# Shaping an antibody interface against ThiS

Target, the thiamine biosynthesis protein ThiS from Bacteroidota: MELTINHTTKTFEVLPDNLEALMAMEIPGKKKGIAVALNNRIIPLSDWAETTLKDKDSVLIITATQGG

Starting antibody Fv: VH: EVQLVQSGAEVKKPGESLKISCKGSGYSLSDSVVGWVRQMPGKGLEWMGIIAAGEGVTRYSPSFQGQVTISADKSITTAYLQWSSLKASDTAMYYCARLKPLGGVLLPELWGQGTLVTVSS VL: DIVMTQTPLSSPVTLGQPASISCRSSQSVVTRSGYTLLSWLQQRPGQPPRLLIYEASNRLSGVPDRFSGSGAGTDFTLKISRVEAEDVGVYYCMQSLELHYTFGGGTKVEIK

Computed backbone of the complex, before any changes:
Amino acid sequence: MELTINHTTKTFEVLPDNLEALMAMEIPGKKKGIAVALNNRIIPLSDWAETTLKDKDSVLIITATQGG
Amino acid sequence: EVQLVQSGAEVKKPGESLKISCKGSGYSLSDSVVGWVRQMPGKGLEWMGIIAAGEGVTRYSPSFQGQVTISADKSITTAYLQWSSLKASDTAMYYCARLKPLGGVLLPELWGQGTLVTVSS
Amino acid sequence: DIVMTQTPLSSPVTLGQPASISCRSSQSVVTRSGYTLLSWLQQRPGQPPRLLIYEASNRLSGVPDRFSGSGAGTDFTLKISRVEAEDVGVYYCMQSLELHYTFGGGTKVEIK
């Protein structure tokens, strides 16, 4: 099973249960300053746990912090 | 203070190339997302695309895919918008904006002053 | 693409009187958990755009409270309770549900 994450294909024996599980694998411990799009649609943090993943889904993980 | 400073106005002929810049002042773009917006003379705003400068990830609006290139330099201090061959219909004001996480999405909070591009024979 | 349609095209207003701007999206801009991904921008003459309101009704810091946003689903409204001279400009709605954001066509607020 495959996901495209930031334009790079990543292979999984079994897909993570949801976007929350994927994000915990990809960026453990960090949730601030992160925007996520699934198949070009923005998924807010409060929706991650209820967002399932399918083979060949395209995920964009974008870090955006302020100032500094 | 954090600011976005864009390169100066351009007067070009059809077929010429152009690269305009958007530079962060007082910070690095490495943790920033920069969007580009076109405004044709007397018209509304059009979203062109974004770059997540640290990740090097770009996403274009469909009508701009393949028409322009959005990039950032290796120091992640400057974002660029680039044409390989300008057309008269590219005459417009071009804005860059830094996107900020608001309400769980990325929104253009900080704007550059704009770069006027005039393409005429 | 999510099409954003604004009315009116122009809103001439007497100083101190209210203005109301409508925006309709071609599909719902509300997420499953109820986030409304609708924003309002102001562009004063000769200036870059300025984000005023996000999530339909949340004012950014420094935006006067005479600006208020409302609406749900596909129908949204920006109100200026008492128009001041500095409010002259073009107002745009913008959807951010799809990553290639789209704007309404703009509503010009002017003093008559």

Binder residues carry H: or L: for the heavy or light chain, and target residues have no prefix. Numbering is sequential along each chain and follows no antibody scheme.

The site included target strand residues L60 to T63, the loop from N40 to P44, and helical residues S46, D47 and E50. At the start, CDR-H2 lay against the strand, CDR-L3 held the loop, and CDR-L1 reached the helix, while CDR-H3 touched nonpolar residues such as A35, I42 and I62. All structures here, and all gains, losses and neutral effects, were computed rather than measured. Each mutant was compared with its parent, the best design up to that point.

## The light chain's CDR-L3 and CDR-L2

The first mutant combined L:L97→Y and L:E98→Q. The leucine had rested against R41 and shared a backbone hydrogen bond with I42, while the glutamate had grazed N40 and R41. With both mutations applied, binding was expected to persist essentially unchanged, so the parent stayed. Tyrosine kept the leucine's contacts, glutamine brushed N40, and L:Q27 lost its hydrogen bond to R41.

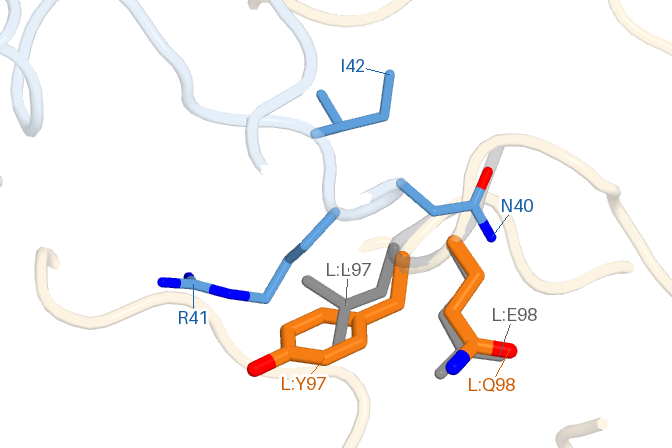
L:L97→Y and L:E98→Q beside N40, R41 and I42, with old side chains gray, new ones orange and target residues blue. Here and below, any dashes link polar atoms that lie close in one sampled model; the text counts only contacts that most of the models share.

L:L60→A shortened a CDR-L2 residue that had no lasting contact with the target. Carrying it, the binder was predicted to be much like the parent, which was retained. Alanine made no lasting contact either. H:V57 lost its contact with target H7 and H:R59 let go of N40, suggesting that these contacts were dispensable.

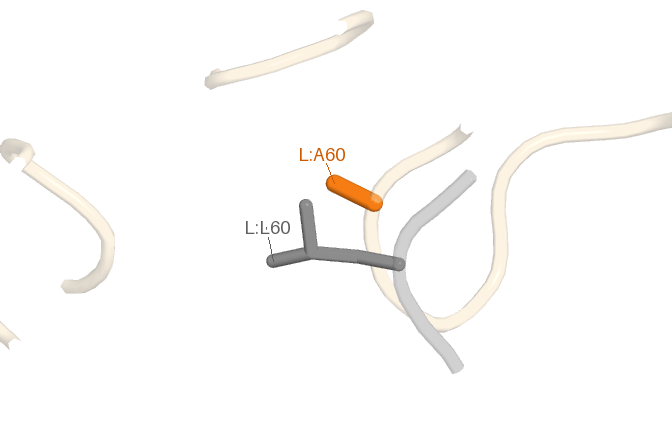
L:L60→A, with no target residue near enough to be drawn.

## The heavy-chain loops and CDR-L1

H:G103→Y came with L:Y35→V. The CDR-H3 glycine had made no stable contact, and the CDR-L1 tyrosine had lain against P44 and S46. For this binder, the pair helped predicted binding, and the mutant became the parent. H:Y103 packed against target K32 and L45 and formed a backbone hydrogen bond with the latter, while L:V35 still covered P44. Contacts from CDR-H1 and CDR-H2 also rearranged. The new ring plausibly buried the leucine and the hydrocarbon stem of the lysine, though neither mutation was tested alone.

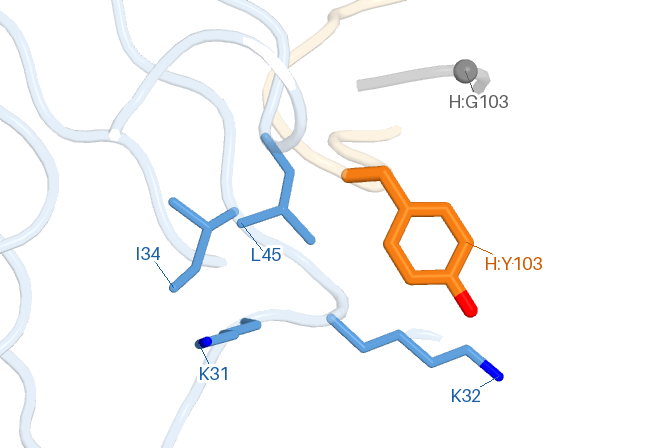
H:G103→Y near target K31, K32, I34 and L45, with the old binder laid onto the new pose.

H:D31→S and H:L102→I replaced an aspartate that had touched and hydrogen-bonded to T65, and a leucine that had leaned on K32. When they were introduced, the modelled complex was about as tight as before, and neither was kept. The pose shifted, leaving serine just within reach of I42 and isoleucine skimming N39 and N40.

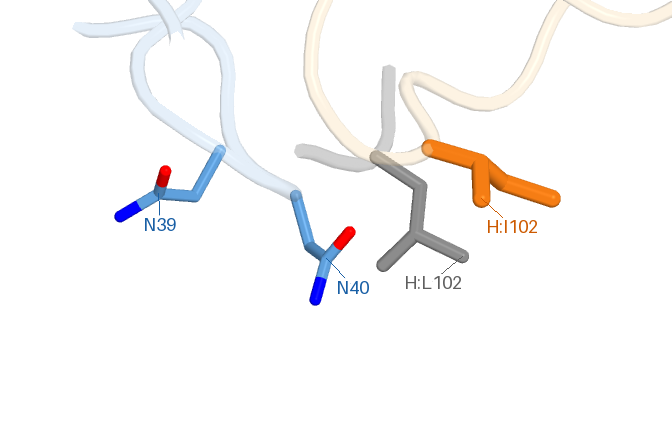
H:L102→I near N39 and N40, with the old binder laid onto the new pose.

Next came H:E55→K with L:V35→I. The CDR-H2 glutamate had contacted N6 and I62 and hydrogen-bonded to the T63 backbone, and the valine had covered P44. This mutant was computed to be about as able to bind as the parent, which stayed. Isoleucine still covered P44, but lysine found no steady partner. That a charge reversal was tolerated suggested that the glutamate's contacts were not essential.

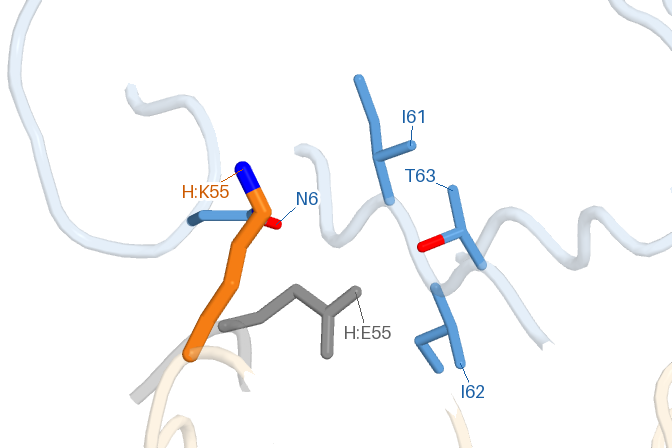
H:E55→K beside N6, I61, I62 and T63.

H:G104→M was paired with L:T31→N. The glycine's backbone had hydrogen-bonded to the backbone of strand residues I34 and V36, while the threonine had touched P44 and hydrogen-bonded to D47. With these mutations, the predicted complex seemed far more loosely bound, and they were discarded. No reliable pose emerged, so new contacts could not be read. A close backbone approach may have left little room for methionine, although losing the threonine could also have contributed.

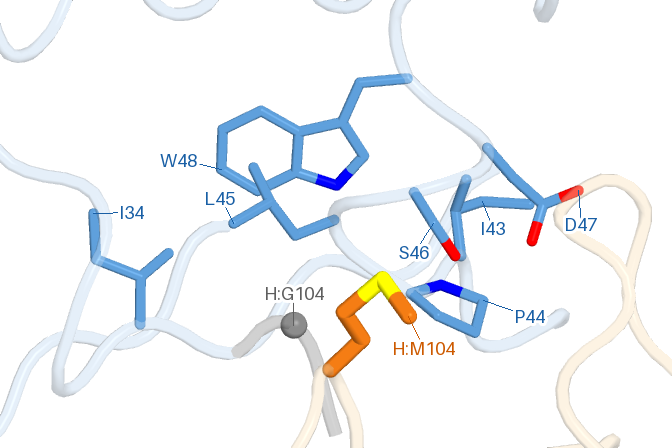
H:G104→M near I34 and the stretch from I43 to W48, with the mutant laid onto the parent's pose.

## Around the target's N40 to P44 loop

H:D31→N and L:L97→Y changed the aspartate bonded to T65 and the leucine lying along R41 and I42. With this pair applied, the hold on the target was expected to stay about the same, and the parent remained. Asparagine only grazed T63 to T65. Tyrosine preserved the leucine's contacts and added a hydrogen bond to R41, so a gain and a loss may have cancelled, or both may have mattered little.

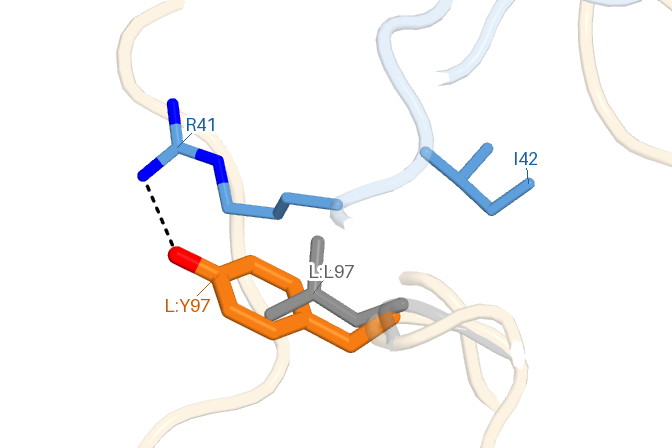
L:L97→Y beside R41 and I42.

L:H100→Q replaced a CDR-L3 histidine that only brushed N40 in this parent. Carrying glutamine, the binder was predicted to be neither clearly stronger nor weaker, and the mutation was left behind. Glutamine hydrogen-bonded to N40, and H:R59 to target H7, but other heavy-chain contacts with N6, H7 and K32 disappeared. New hydrogen bonds often bring little because they replace bonds to water, which may have applied here.

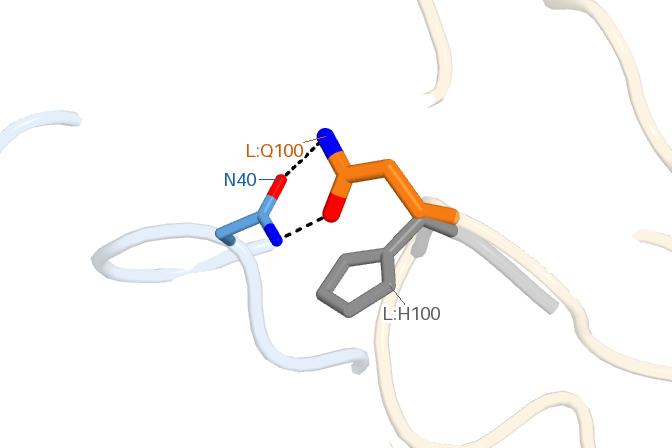
L:H100→Q beside N40.

L:L97→Y and L:E98→Q were then tried on the parent bearing H:Y103 and L:V35. Again, leucine had contacted R41 and the I42 backbone, and glutamate had grazed N40 and R41. For this binder, the pair helped computed binding, and both mutations passed into the new parent. Tyrosine kept the same contacts, glutamine brushed N40 and I42, and H:L102 left K32. These contacts did not explain the gain. The same pair had been neutral in the starting design, so its effect apparently depended on the surrounding sequence.

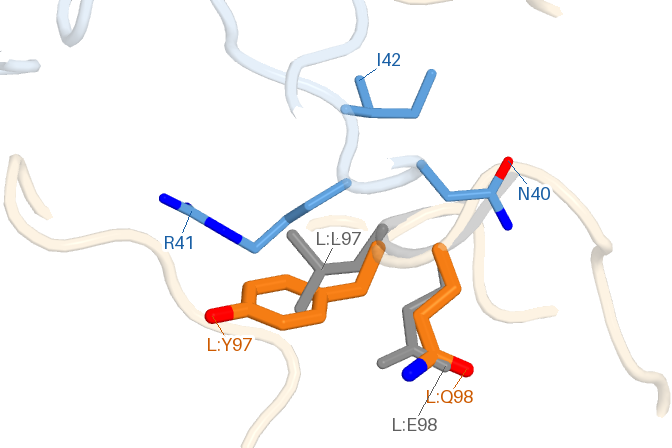
L:L97→Y and L:E98→Q beside N40, R41 and I42.

L:L37→M altered a CDR-L1 leucine seated against I42 and P44. When it was introduced, the complex was about as tight in the prediction, and the parent stood. Methionine reached the same residues, while L:H100 lost a hydrogen bond to N40. A flexible nonpolar side chain of similar size seemed an adequate substitute.

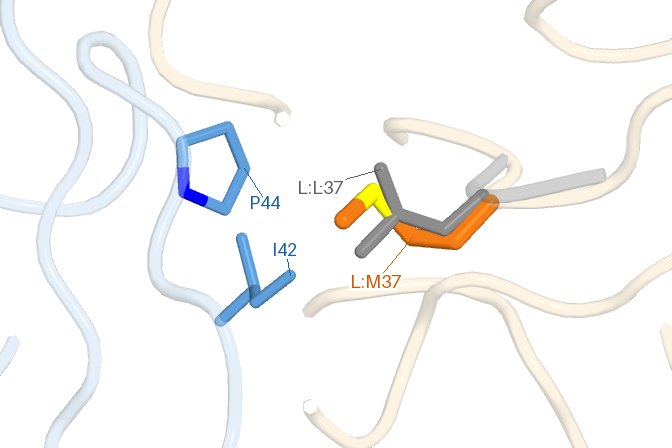
L:L37→M beside I42 and P44.

## Contacts with the target's strands and their flanks

H:E55→N came with L:R32→K. Glutamate had contacted I62 and the T63 backbone. Arginine had bonded to D47 through its own backbone, and had both touched E50 and hydrogen-bonded to that residue's backbone. The mutant was predicted to be just about as able to bind, and was not adopted. Asparagine bonded to the I61 backbone instead, and lysine kept only the D47 bond, suggesting that the reach to E50 was optional.

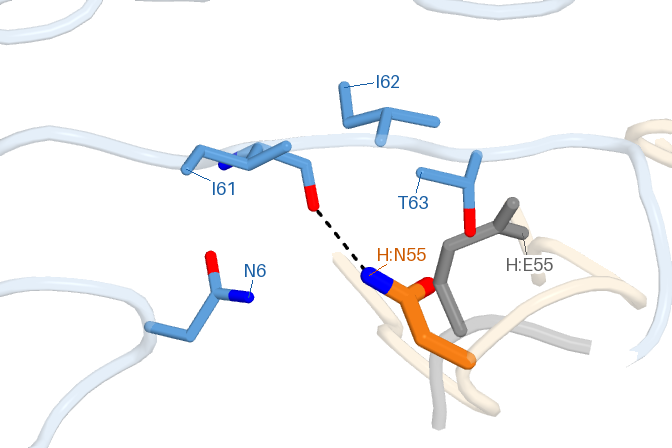
H:E55→N near N6, I61, I62 and T63, with the old binder laid onto the new pose.

H:G104→R replaced the glycine whose backbone, in this parent, bonded to that of I34. With arginine, the modelled complex seemed more loosely bound, so glycine stayed. Arginine lay against P44, but the I34 bond was gone, as were the backbone bond from H:Y103 to target L45 and the contact of H:V105 with P44. Taken with the methionine mutant, this suggested that a long side chain here disturbed the close fit of CDR-H3.

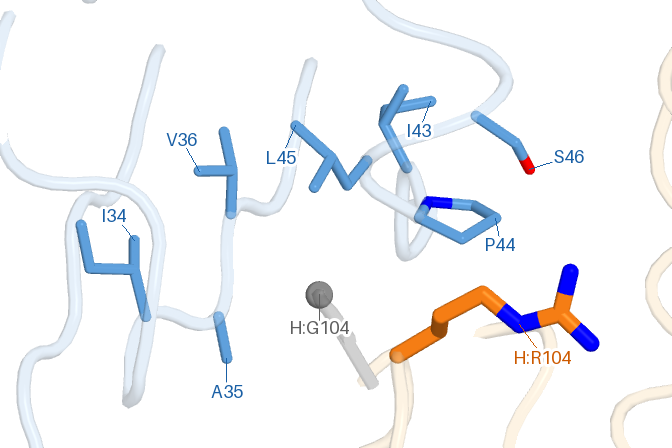
H:G104→R near I34 to V36 and I43 to S46.

H:D31→N and L:Y97→F changed an aspartate now resting on A64 and T65, and the tyrosine contacting R41 and the I42 backbone. With both applied, binding was expected to weaken, and the parent was kept. Asparagine retained only T65, while phenylalanine held the I42 bond but lost R41. Since H:D31→N had appeared in a neutral mutant, the likelier cause was the loss of R41 packing, which both leucine and tyrosine had supplied, but the pair left this unproven.

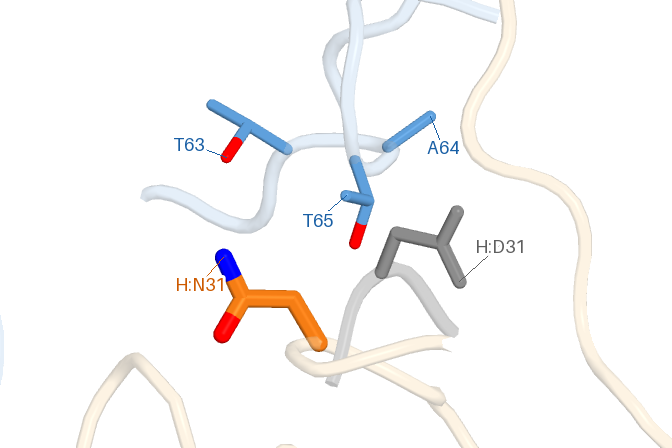
H:D31→N beside T63, A64 and T65.

## The interface margins and CDR-L1

L:Y101→L replaced a CDR-L3 tyrosine that scarcely reached I42. Carrying leucine, the binder was computed to be on a par with the parent, which remained. Leucine made no steady contact and L:H100 lost its bond to N40, so neither lost contact appeared important.

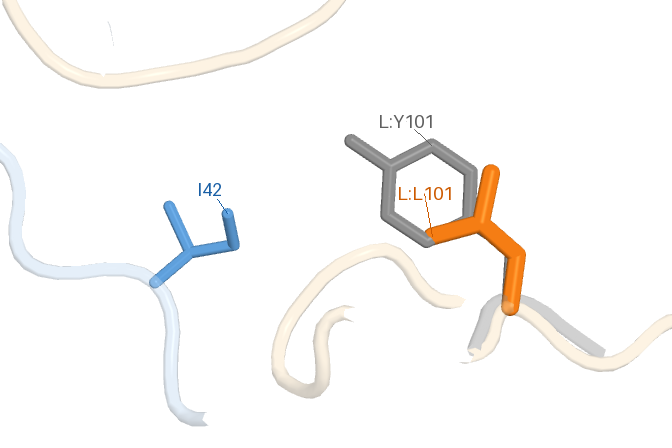
L:Y101→L near I42.

H:D31→S was combined with L:R32→P. Aspartate had rested on A64 and T65, and arginine had engaged D47 and E50. For this binder, the pair hindered predicted binding and was dropped. The pose shifted, with serine only skimming T63 to T65 and proline skimming R41 and D47. Proline restricts the backbone and lacks an amide hydrogen, which may have cost the D47 bond that lysine had preserved. A contribution from serine could not be excluded.

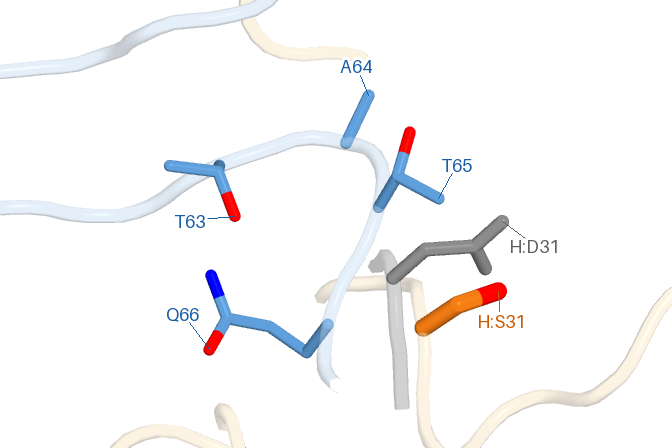
H:D31→S beside T63, A64, T65 and Q66.

H:D31→Y put a large ring in place of the same aspartate at A64 and T65. When it was introduced, the computed complex was about equally tight, and the parent stayed. Tyrosine met P44 in a different pose, so the result said little about how a ring would suit the original location.

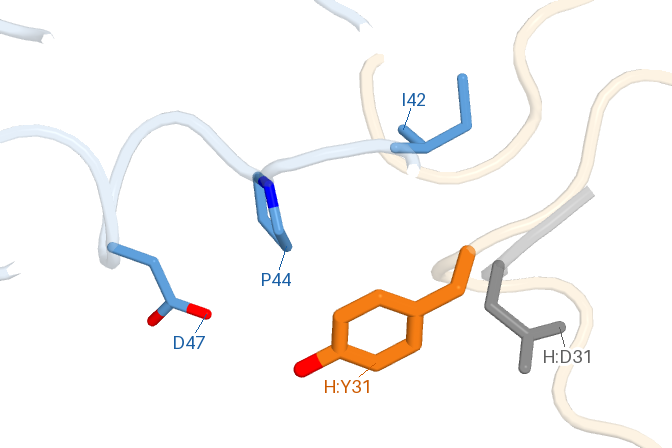
H:D31→Y near I42, P44 and D47, with the old binder laid onto the new pose.

L:Y101→F removed the hydroxyl from the tyrosine that grazed I42. The mutation was predicted to leave the binder better able to bind, and this mutant became the parent. Phenylalanine had no steady target contact, while H:P101 lost G33 and L:R32 lost its bond to E50, so the contacts did not account for the gain. As leucine had been neutral, a ring without a hydroxyl may have suited packing within the antibody.

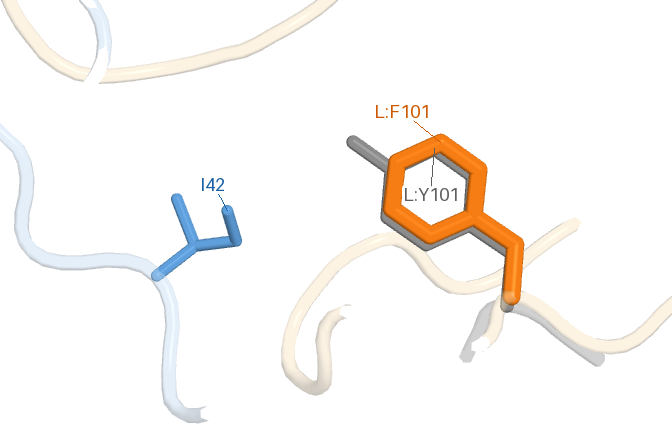
L:Y101→F near I42.

L:V30→L and L:L37→F enlarged two CDR-L1 residues. Valine had made no lasting target contact, and leucine had sat against I42 and P44. With both mutations, the modelled complex seemed more loosely bound, and they were not kept. L:L30 stayed off the target and L:F37 still met I42 and P44, while H:P101 regained G33 and L:Y97 hydrogen-bonded to R41. The contacts offered no explanation, though either larger residue might have crowded the loop.

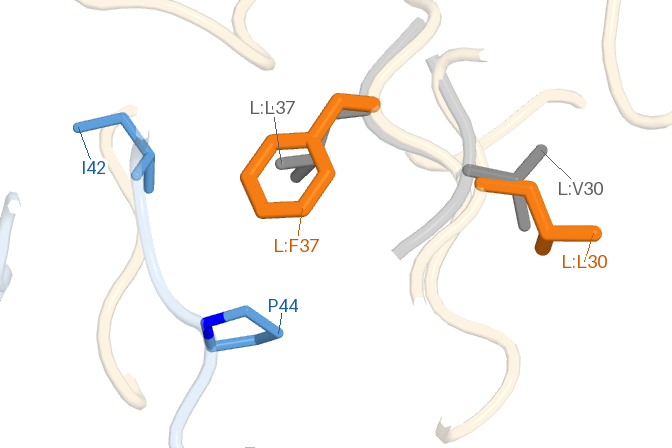
L:L37→F and L:V30→L near I42 and P44.

## The interface as a whole

The best design overall: VH: EVQLVQSGAEVKKPGESLKISCKGSGYSLSDSVVGWVRQMPGKGLEWMGIIAAGEGVTRYSPSFQGQVTISADKSITTAYLQWSSLKASDTAMYYCARLKPLYGVLLPELWGQGTLVTVSS VL: DIVMTQTPLSSPVTLGQPASISCRSSQSVVTRSGVTLLSWLQQRPGQPPRLLIYEASNRLSGVPDRFSGSGAGTDFTLKISRVEAEDVGVYYCMQSYQLHFTFGGGTKVEIK

It carried H:G103→Y, L:Y35→V, L:L97→Y, L:E98→Q and L:Y101→F. It was predicted to bind far better than the starting design, with moderate confidence in the modelled interface.

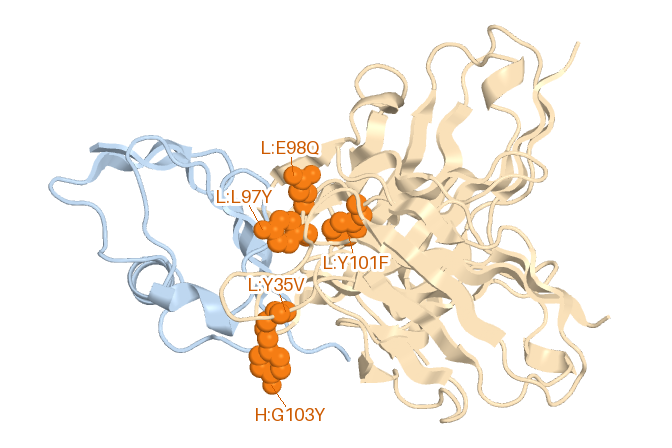
The whole final complex, with the target pale blue, the binder pale orange and side chains that differ from the start as orange spheres.

The predictions favored a binder that combined backbone hydrogen bonds with nonpolar packing. In CDR-H3, this meant glycine at H:104 against I34 and V36, beside a tyrosine at H:103 covering target K32 and L45, which arrived together with valine at L:35. Along the target loop, they favored tyrosine at L:97 against R41 and the I42 backbone, paired with glutamine at L:98, and accepted leucine or methionine at L:37 over I42 and P44. At the helix, L:T31, L:S33 and the backbone of L:32 supplied hydrogen bonds to D47. Just off the interface, phenylalanine was preferred at L:101.

Positions H:55 and L:100 tolerated other polar residues, and no mutant at H:31 improved on its parent. Above all, the predictions argued against long side chains at H:104. Less certainly, because these came in pairs, they disfavored proline at L:32, phenylalanine at L:97, and added bulk at L:30 and L:37 together.